The starting design was an antibody Fv modelled against the DNA mismatch repair protein MutS from Eubacteriales, possibly a single domain of it. It sat across a target strand and the loop that follows.

Target sequence: MLQNPRKTTVEINLHGLTTADAKRKLEQFLSRLPASVTEVIVIHGYHGGQALGNMVRQRLKHPRIRAKILCLNPGETRLLLSPPARPHSK

Starting design: VH: QVQLLESGAELARPGASVKLSCKASGYSSTDYEMQWVRQRPGQGLEWIGAIIPLSGSARYSQKFKGKATLTADTSSSTASMQLSSLASEDSAVYYCARLDITSDYWGQGTSVTVSS VL: DIQMTQSPSSLSASLGGKVTITCKANQDINGYLAWYQHKPGKGPRLLIYYTSNLKSGISSRFSGSGSGRDYSFSISNLEPEDAATYYCLQIYSPSSTFGGGTKLEIK

Computed backbone of the complex, before any changes:
Amino acid sequence: MLQNPRKTTVEINLHGLTTADAKRKLEQFLSRLPASVTEVIVIHGYHGGQALGNMVRQRLKHPRIRAKILCLNPGETRLLLSPPARPHSK
Amino acid sequence: QVQLLESGAELARPGASVKLSCKASGYSSTDYEMQWVRQRPGQGLEWIGAIIPLSGSARYSQKFKGKATLTADTSSSTASMQLSSLASEDSAVYYCARLDITSDYWGQGTSVTVSS
Amino acid sequence: DIQMTQSPSSLSASLGGKVTITCKANQDINGYLAWYQHKPGKGPRLLIYYTSNLKSGISSRFSGSGSGRDYSFSISNLEPEDAATYYCLQIYSPSSTFGGGTKLEIK
Repeated sequence: MLQNPRKTTVEINLHGLTTADAKRKLEQFLSRLPASVTEVIVIHGYHGGQALGNMVRQRLKHPRIRAKILCLNPGETRLLLSPPARPHSK
Repeated sequence: QVQLLESGAELARPGASVKLSCKASGYSSTDYEMQWVRQRPGQGLEWIGAIIPLSGSARYSQKFKGKATLTADTSSSTASMQLSSLASEDSAVYYCARLDITSDYWGQGTSVTVSS
Repeated sequence: DIQMTQSPSSLSASLGGKVTITCKANQDINGYLAWYQHKPGKGPRLLIYYTSNLKSGISSRFSGSGSGRDYSFSISNLEPEDAATYYCLQIYSPSSTFGGGTKLEIK
């Protein structure tokens, strides 16, 4: 097998957005991602304010999110995604 | 209390492979990355790579691509590093570590000795 | 990988004194830099994260500063326990990089 089709990483940059706009943008982005995407790197910054990072880690909810990974780089959060066919499986 | 317990010392011949393990306790391994760092005798610290145990996604410094392979088993809370094609310059102490924004937890280190 | 040049490689200083160590990156790292202490026979220990923030429980005798490519770390009022090797770590890129280290001796 040359590649695992379930392991695709994409990025989204939230710098410069208000918390409300960033949350809406991120939710829309997650809803439109192909099933093949399994990981999102959310770039939200650190020094200029922690409101975006806090929103992503503590307040953001979405059916595709399987886990939120705390990274060494404090300006990012990694979201691991479930496939769309099972975002809320019991 | 977070603890990282590494496997015991390894003695290997040139050309062999070894697999080092790091068992985590005191936290949910699904929320964090695991890093690996080494120190050769008389040398500085070298960052090897990191793995997200939940997904198996790993990244490596350029120097260690092809040398190190990181894996993880979330059911046993164990991260592993395989070192291949061992040479004398691979003799070192290898640490696993959970490093995040404001905190660090380190294993006790595993000594690997490569000798003919 | 981002290269980190740490200076000096070693230094010796007197009790009660102050030392300063520098790290220079080969590109902007936007403050994403940490400082670690490493003593023989022990694991490394985080002192400073994101350029200048003291980790909880770390003495305020340790400090950090810098921006862009150029970063500094200082220890004031040196104590015997400060004898160690100190490392910067860039945490900007997916592959982190340690500086070459600075061995501090207290005389």

Numbering is sequential along each chain. Heavy-chain Asp31 and Tyr32 met target Leu70, while CDR-H2 covered target Arg66, Ile69 and Leu80. The light chain lay against the target loop from Leu72 to Gly75 and reached target Tyr46 and His47. All structures and binding effects here are model predictions, and experiments might disagree.

The first mutant changed heavy-chain Asp100 to Val and light-chain Ile91 to Ser. The aspartate had grazed target Leu70 to Leu72; the isoleucine had touched Leu72 and made a backbone hydrogen bond to Asn73. Predicted binding was improved, and this became the template, the design on which further mutations were made. Val100 rested against target Leu70 and Cys71, Ser91 preserved the old contacts, and heavy-chain Glu33 gained a backbone hydrogen bond with target Leu70, though light-chain Tyr92 lost its bond to target Asn73. Removing a charge beside nonpolar residues may have helped, but neither mutation was tested alone.

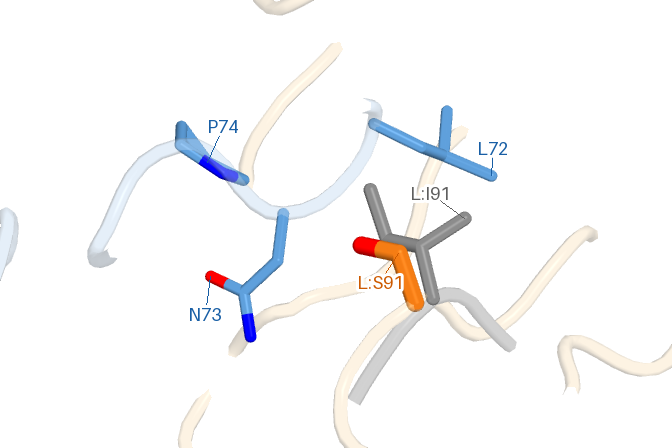
Light-chain Ile91 to Ser beside target Leu72, Asn73 and Pro74, with the old side chain gray, the new one orange and target residues blue. Dashes in these pictures mark polar contacts in a single prediction; the description keeps to bonds found in a majority of the models.

Next came heavy-chain Tyr32 to Trp and light-chain Tyr32 to Asn. The former tyrosine had leaned on target Leu70, the latter on Asn73, Pro74 and Gly75. The pair was predicted to diminish binding. Trp32 found no lasting contact, Asn32 only skimmed the loop, and the backbone bonds from heavy-chain Glu33 and light-chain Ser91 disappeared. Each tyrosine probably fitted its surface better than its replacement.

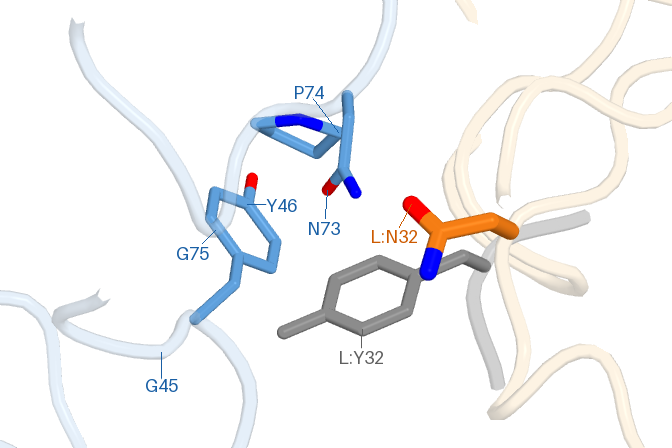
Light-chain Tyr32 to Asn, with target Tyr46 and Asn73 to Gly75.

Heavy-chain Ser55 to Arg was combined with light-chain Tyr49 to Phe, a framework change. These residues had touched target Leu80 and Tyr46, respectively. Predicted binding was essentially unchanged, and the template stayed. Arg55 added a salt bridge with target Glu39 and hydrogen bonds to Thr8, Thr9 and Thr38, while Phe49 still met Tyr46. The cost of taking polar groups out of water may have cancelled the new bonds.

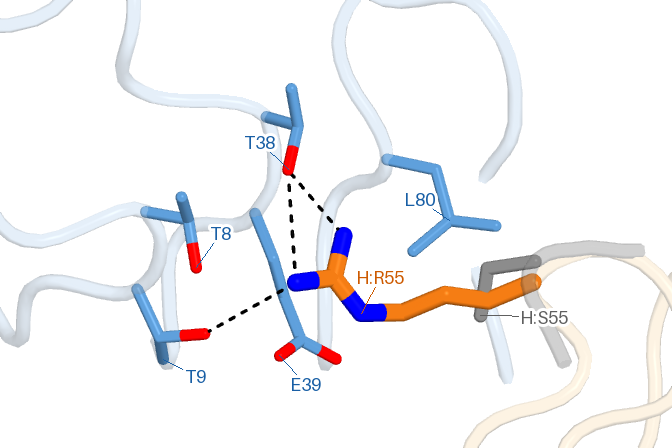
Heavy-chain Ser55 to Arg among target Thr8, Thr9, Thr38, Glu39 and Leu80.

Another mutant took heavy-chain Ser55 to Trp, beside target Leu80, and light-chain Ser96 to Tyr, where the serine had brushed target Leu72. Predicted binding was sharply reduced. Trp55 reached target Lys7, Leu80 and Leu81, and Tyr96 pressed against Leu72, but heavy-chain Asp31 and Glu33 lost their backbone bonds with target Leu70. One or both rings may have pushed CDR-H1 out of position.

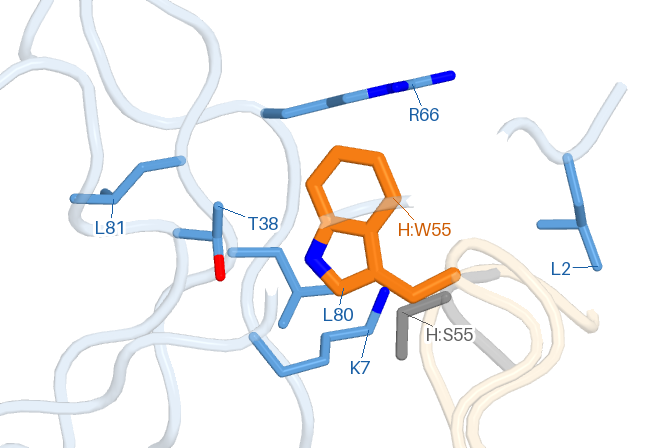
Heavy-chain Ser55 to Trp near target Lys7, Leu80 and Leu81.

In the light chain, Gly31 to Lys was paired with Tyr92 to Gly. The glycine had made no sustained contact, and the tyrosine had only grazed target Asn73. This was predicted to boost binding, and the mutant became the template. Lys31 stayed clear of the target and Gly92 remained marginal, so the contacts did not explain the gain.

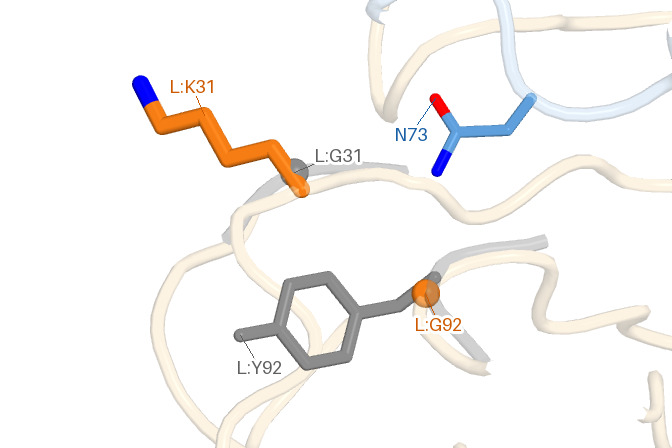
Light-chain Tyr92 to Gly and Gly31 to Lys, with target Asn73.

Light-chain Tyr32 to Gln and Tyr50 to Phe altered the rings lying against target Asn73 to Gly75 and Tyr46, respectively. Predicted binding fell steeply. Gln32 hydrogen-bonded to target Asn73 but gave up Pro74 and Gly75, while Phe50 touched target Tyr46, His47 and Pro74. A polar bond seemed a poor substitute for a flat ring over proline and glycine, though the missing hydroxyl at position 50 could also have mattered.

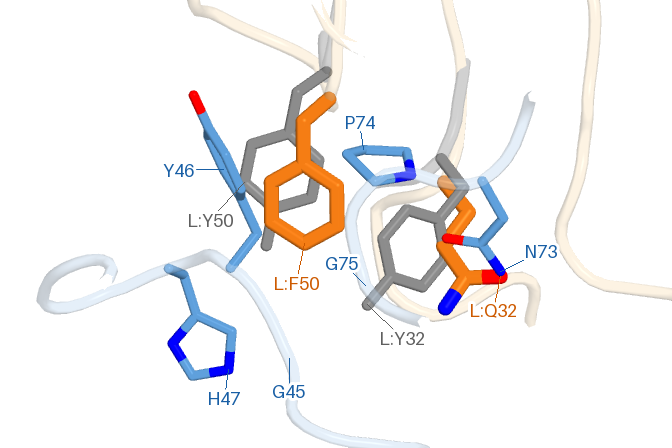
Light-chain Tyr32 to Gln and Tyr50 to Phe, with target Tyr46, His47 and Asn73 to Gly75.

The heavy chain then received Ile52 to Arg and Ile101 to Tyr. Ile52 had covered target Ile69, and Ile101 target Leu70 and Pro74. Predicted binding was reduced. Arg52 left Ile69 and formed a salt bridge with target Glu39, but lay near the like charge of Arg78. Tyr101 added hydrogen bonds to target Arg57 and the Cys71 backbone, while heavy-chain Glu33 lost its hold on target Leu70 to Leu72. The new bonds apparently did not repay those losses.

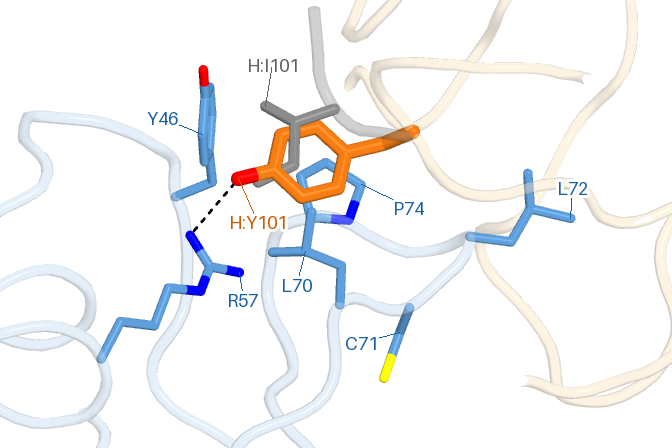
Heavy-chain Ile101 to Tyr, with target Tyr46, Arg57, Leu70, Cys71 and Pro74.

Heavy-chain Glu33 to Tyr was tried with Gln35 to Ser in the same chain. The glutamate had touched target Cys71 and hydrogen-bonded to the backbone of Leu70 and Leu72; the glutamine had just reached Leu72. The mutant was predicted to diminish binding greatly. Tyr33 met target Ile69 and Cys71 and bonded to Arg78, but both earlier bonds were gone, and Ser35 lost touch. Losing that grip on the target backbone was a likely cause.

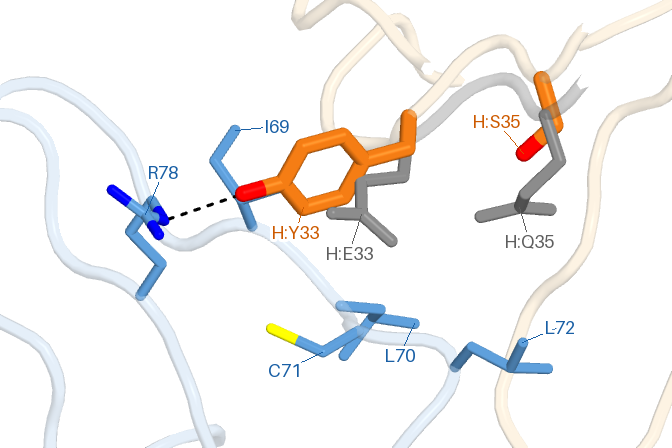
Heavy-chain Glu33 to Tyr and Gln35 to Ser, with target Ile69 to Leu72 and Arg78.

Heavy-chain Ile101 to Gly removed the side chain that met target Leu70 and Pro74. It came with light-chain Ser96 to Ala, at the fringe of target Leu72. Predicted binding was improved, making this the template. Both new residues made only glancing contact, and heavy-chain Val100 let go of target Cys71. The contacts offered no clear reason, although the target loop may have preferred extra room, consistent with the poorer mutants carrying tyrosine at either position.

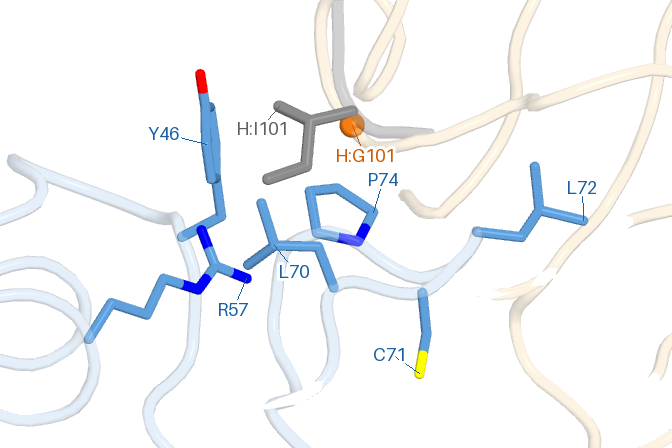
Heavy-chain Ile101 to Gly beside target Leu70, Cys71, Leu72 and Pro74.

Heavy-chain Ile52 to Met was paired with light-chain Gly92 to Leu. The isoleucine now touched target Ile69 and Leu80, and the glycine lay at the edge of Asn73. A large drop in predicted binding followed. Met52 kept both contacts and added target Arg78, but heavy-chain Leu54 lost a backbone hydrogen bond to target Arg66. Leu92 gained nothing. The longer methionine may have shifted CDR-H2, or position 92 may have disfavored bulk.

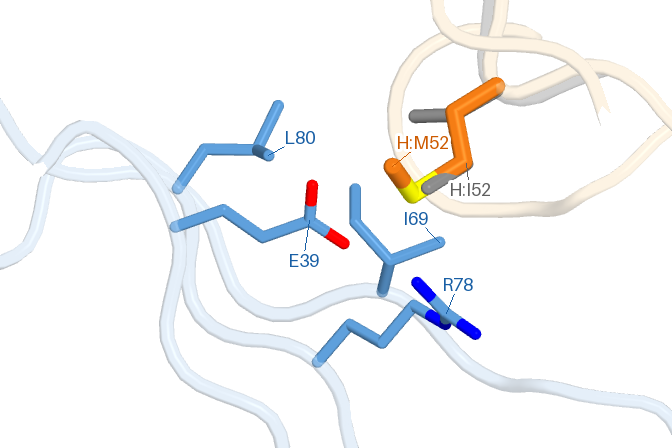
Heavy-chain Ile52 to Met, with target Glu39, Ile69, Arg78 and Leu80.

The next mutations were heavy-chain Leu54 to Gln and light-chain Asn53 to Trp. Besides its backbone bond, the leucine had nestled against target Arg66 and Leu80; the asparagine had skimmed target Tyr46. Together they were predicted to diminish binding. Trp53 made fuller contact with Tyr46, but Gln54 retained only Leu80. A polar amide probably suited the nonpolar stem of target Arg66 less well than leucine.

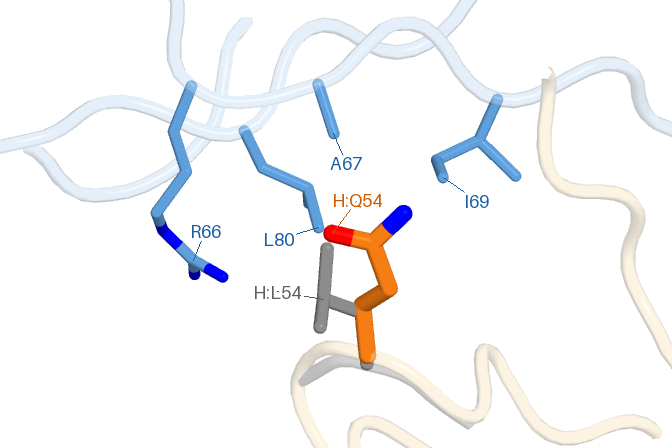
Heavy-chain Leu54 to Gln near target Arg66, Ala67, Ile69 and Leu80.

Heavy-chain Leu54 to Trp, at the same Arg66 and Leu80 patch, was tested with heavy-chain Val100 to Met, next to target Leu70. Predicted binding was greatly reduced. Met100 still met Leu70, and Trp54 spread over target Arg66, Ala67 and Leu80 but lacked the backbone bond. Shape seemed to matter more here than added nonpolar area.

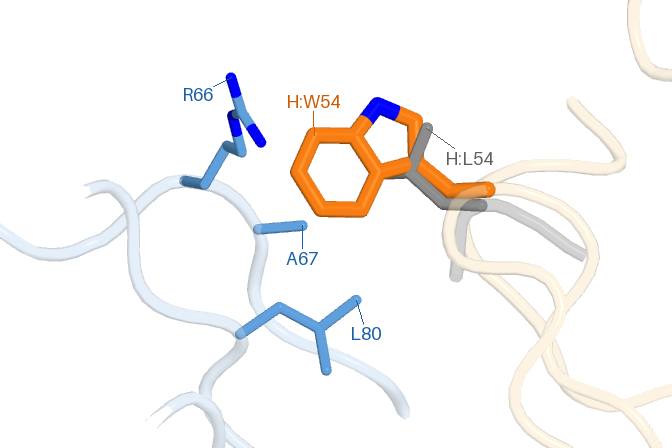
Heavy-chain Leu54 to Trp against target Arg66, Ala67 and Leu80.

Heavy-chain Tyr32 to Asn removed the ring on target Leu70, while light-chain Asn53 to Arg changed a residue on the outskirts of target Tyr46. Predicted binding was much reduced. The complex could not be modelled reliably, so no new contacts could be read. Uncovering Leu70 was a plausible cause, as with tryptophan at this position, but remained a guess.

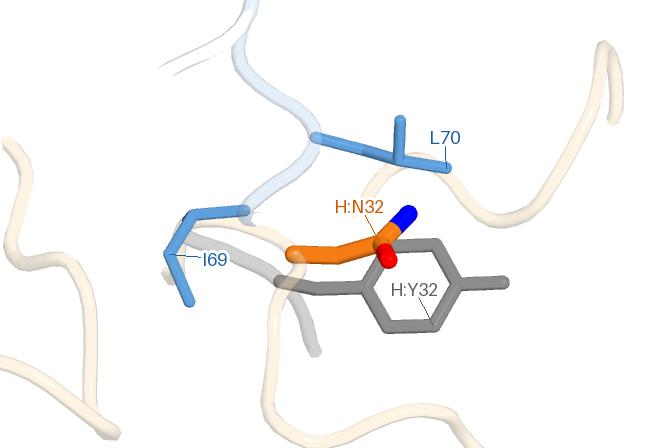
Heavy-chain Tyr32 to Asn, laid onto the template's pose, with target Ile69 and Leu70.

Heavy-chain Ile52 to Val and Leu54 to Ile made conservative changes over target Ile69, Leu80 and Arg66. The pair was predicted to diminish binding. Val52 no longer reached Leu80, and Ile54 kept its nonpolar contacts but lost the backbone bond to Arg66, as glutamine and tryptophan had. This patch appeared sensitive to both length and branching.

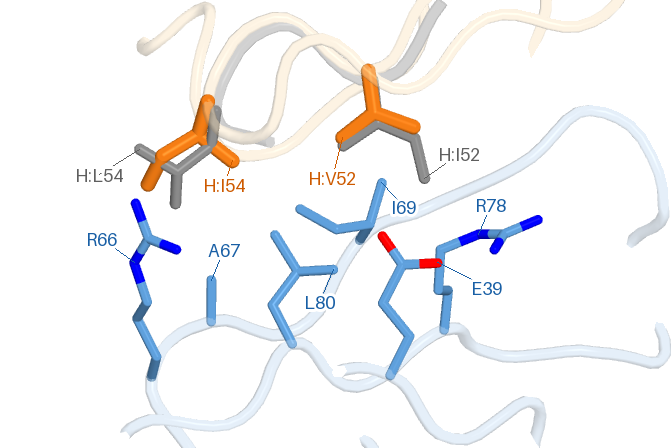
Heavy-chain Leu54 to Ile and Ile52 to Val, with target Arg66, Ile69 and Leu80.

Heavy-chain Gln35 to Thr was combined with light-chain Tyr32 to Thr. The glutamine had rested against target Leu72, and the tyrosine against Asn73 to Gly75. Predicted binding was reduced. Thr35 lost contact and Thr32 held only Asn73. Both were probably too short, in keeping with the other replacements at these positions.

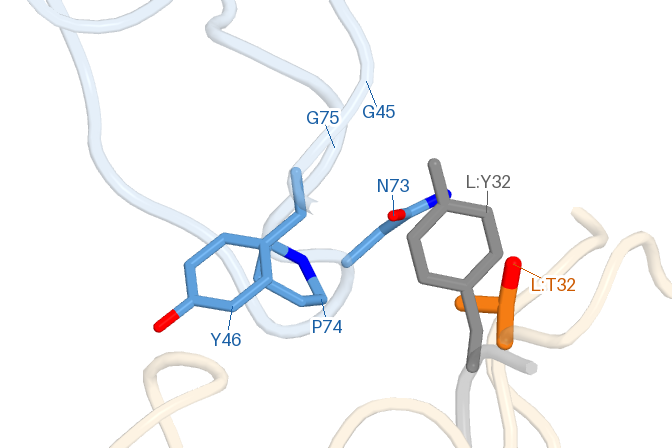
Light-chain Tyr32 to Thr, with target Tyr46 and Asn73 to Gly75.

The best design was the template set by the ninth mutant, carrying heavy-chain Val100 and Gly101 and light-chain Lys31, Ser91, Gly92 and Ala96. Its interface was modelled with confidence, and its predicted binding was greatly improved over the start.

Final design: VH: QVQLLESGAELARPGASVKLSCKASGYSSTDYEMQWVRQRPGQGLEWIGAIIPLSGSARYSQKFKGKATLTADTSSSTASMQLSSLASEDSAVYYCARLVGTSDYWGQGTSVTVSS VL: DIQMTQSPSSLSASLGGKVTITCKANQDINKYLAWYQHKPGKGPRLLIYYTSNLKSGISSRFSGSGSGRDYSFSISNLEPEDAATYYCLQSGSPSATFGGGTKLEIK

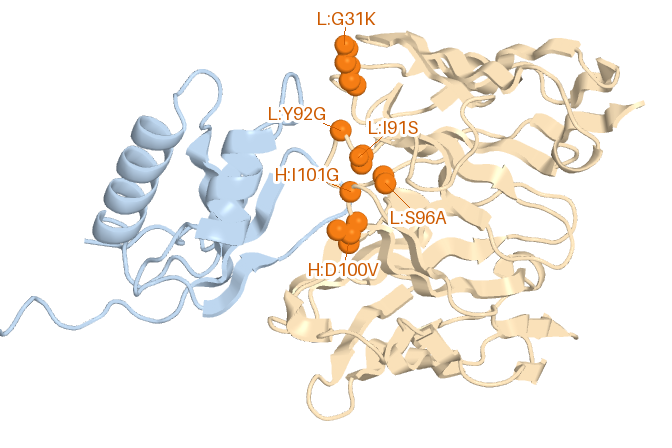
The final complex, with the target pale blue, the binder pale orange and side chains that differ from the start as orange spheres.

The predictions favored a binder that gripped the target backbone from Leu70 to Asn73, through heavy-chain Asp31 and Glu33 and light-chain Ser91. Target Leu70 was best covered by heavy-chain Tyr32 and a compact, nonpolar Val100, and target Leu72 by the long heavy-chain Gln35 together with light-chain Leu89. The patch of target Arg66, Ile69 and Leu80 suited the particular aliphatic shapes of heavy-chain Ile52 and Leu54. Flat aromatic rings served elsewhere: light-chain Tyr32 over target Asn73 to Gly75, and light-chain residues 49 and 50 against target Tyr46.

Small residues were favored at heavy-chain 101 and light-chain 91, 92 and 96. Because mutations came in pairs, all these preferences remain inferences. The predictions argued against crowding the target loop, shrinking either Tyr32, and accepting new salt bridges or bulk at the expense of backbone hydrogen bonds.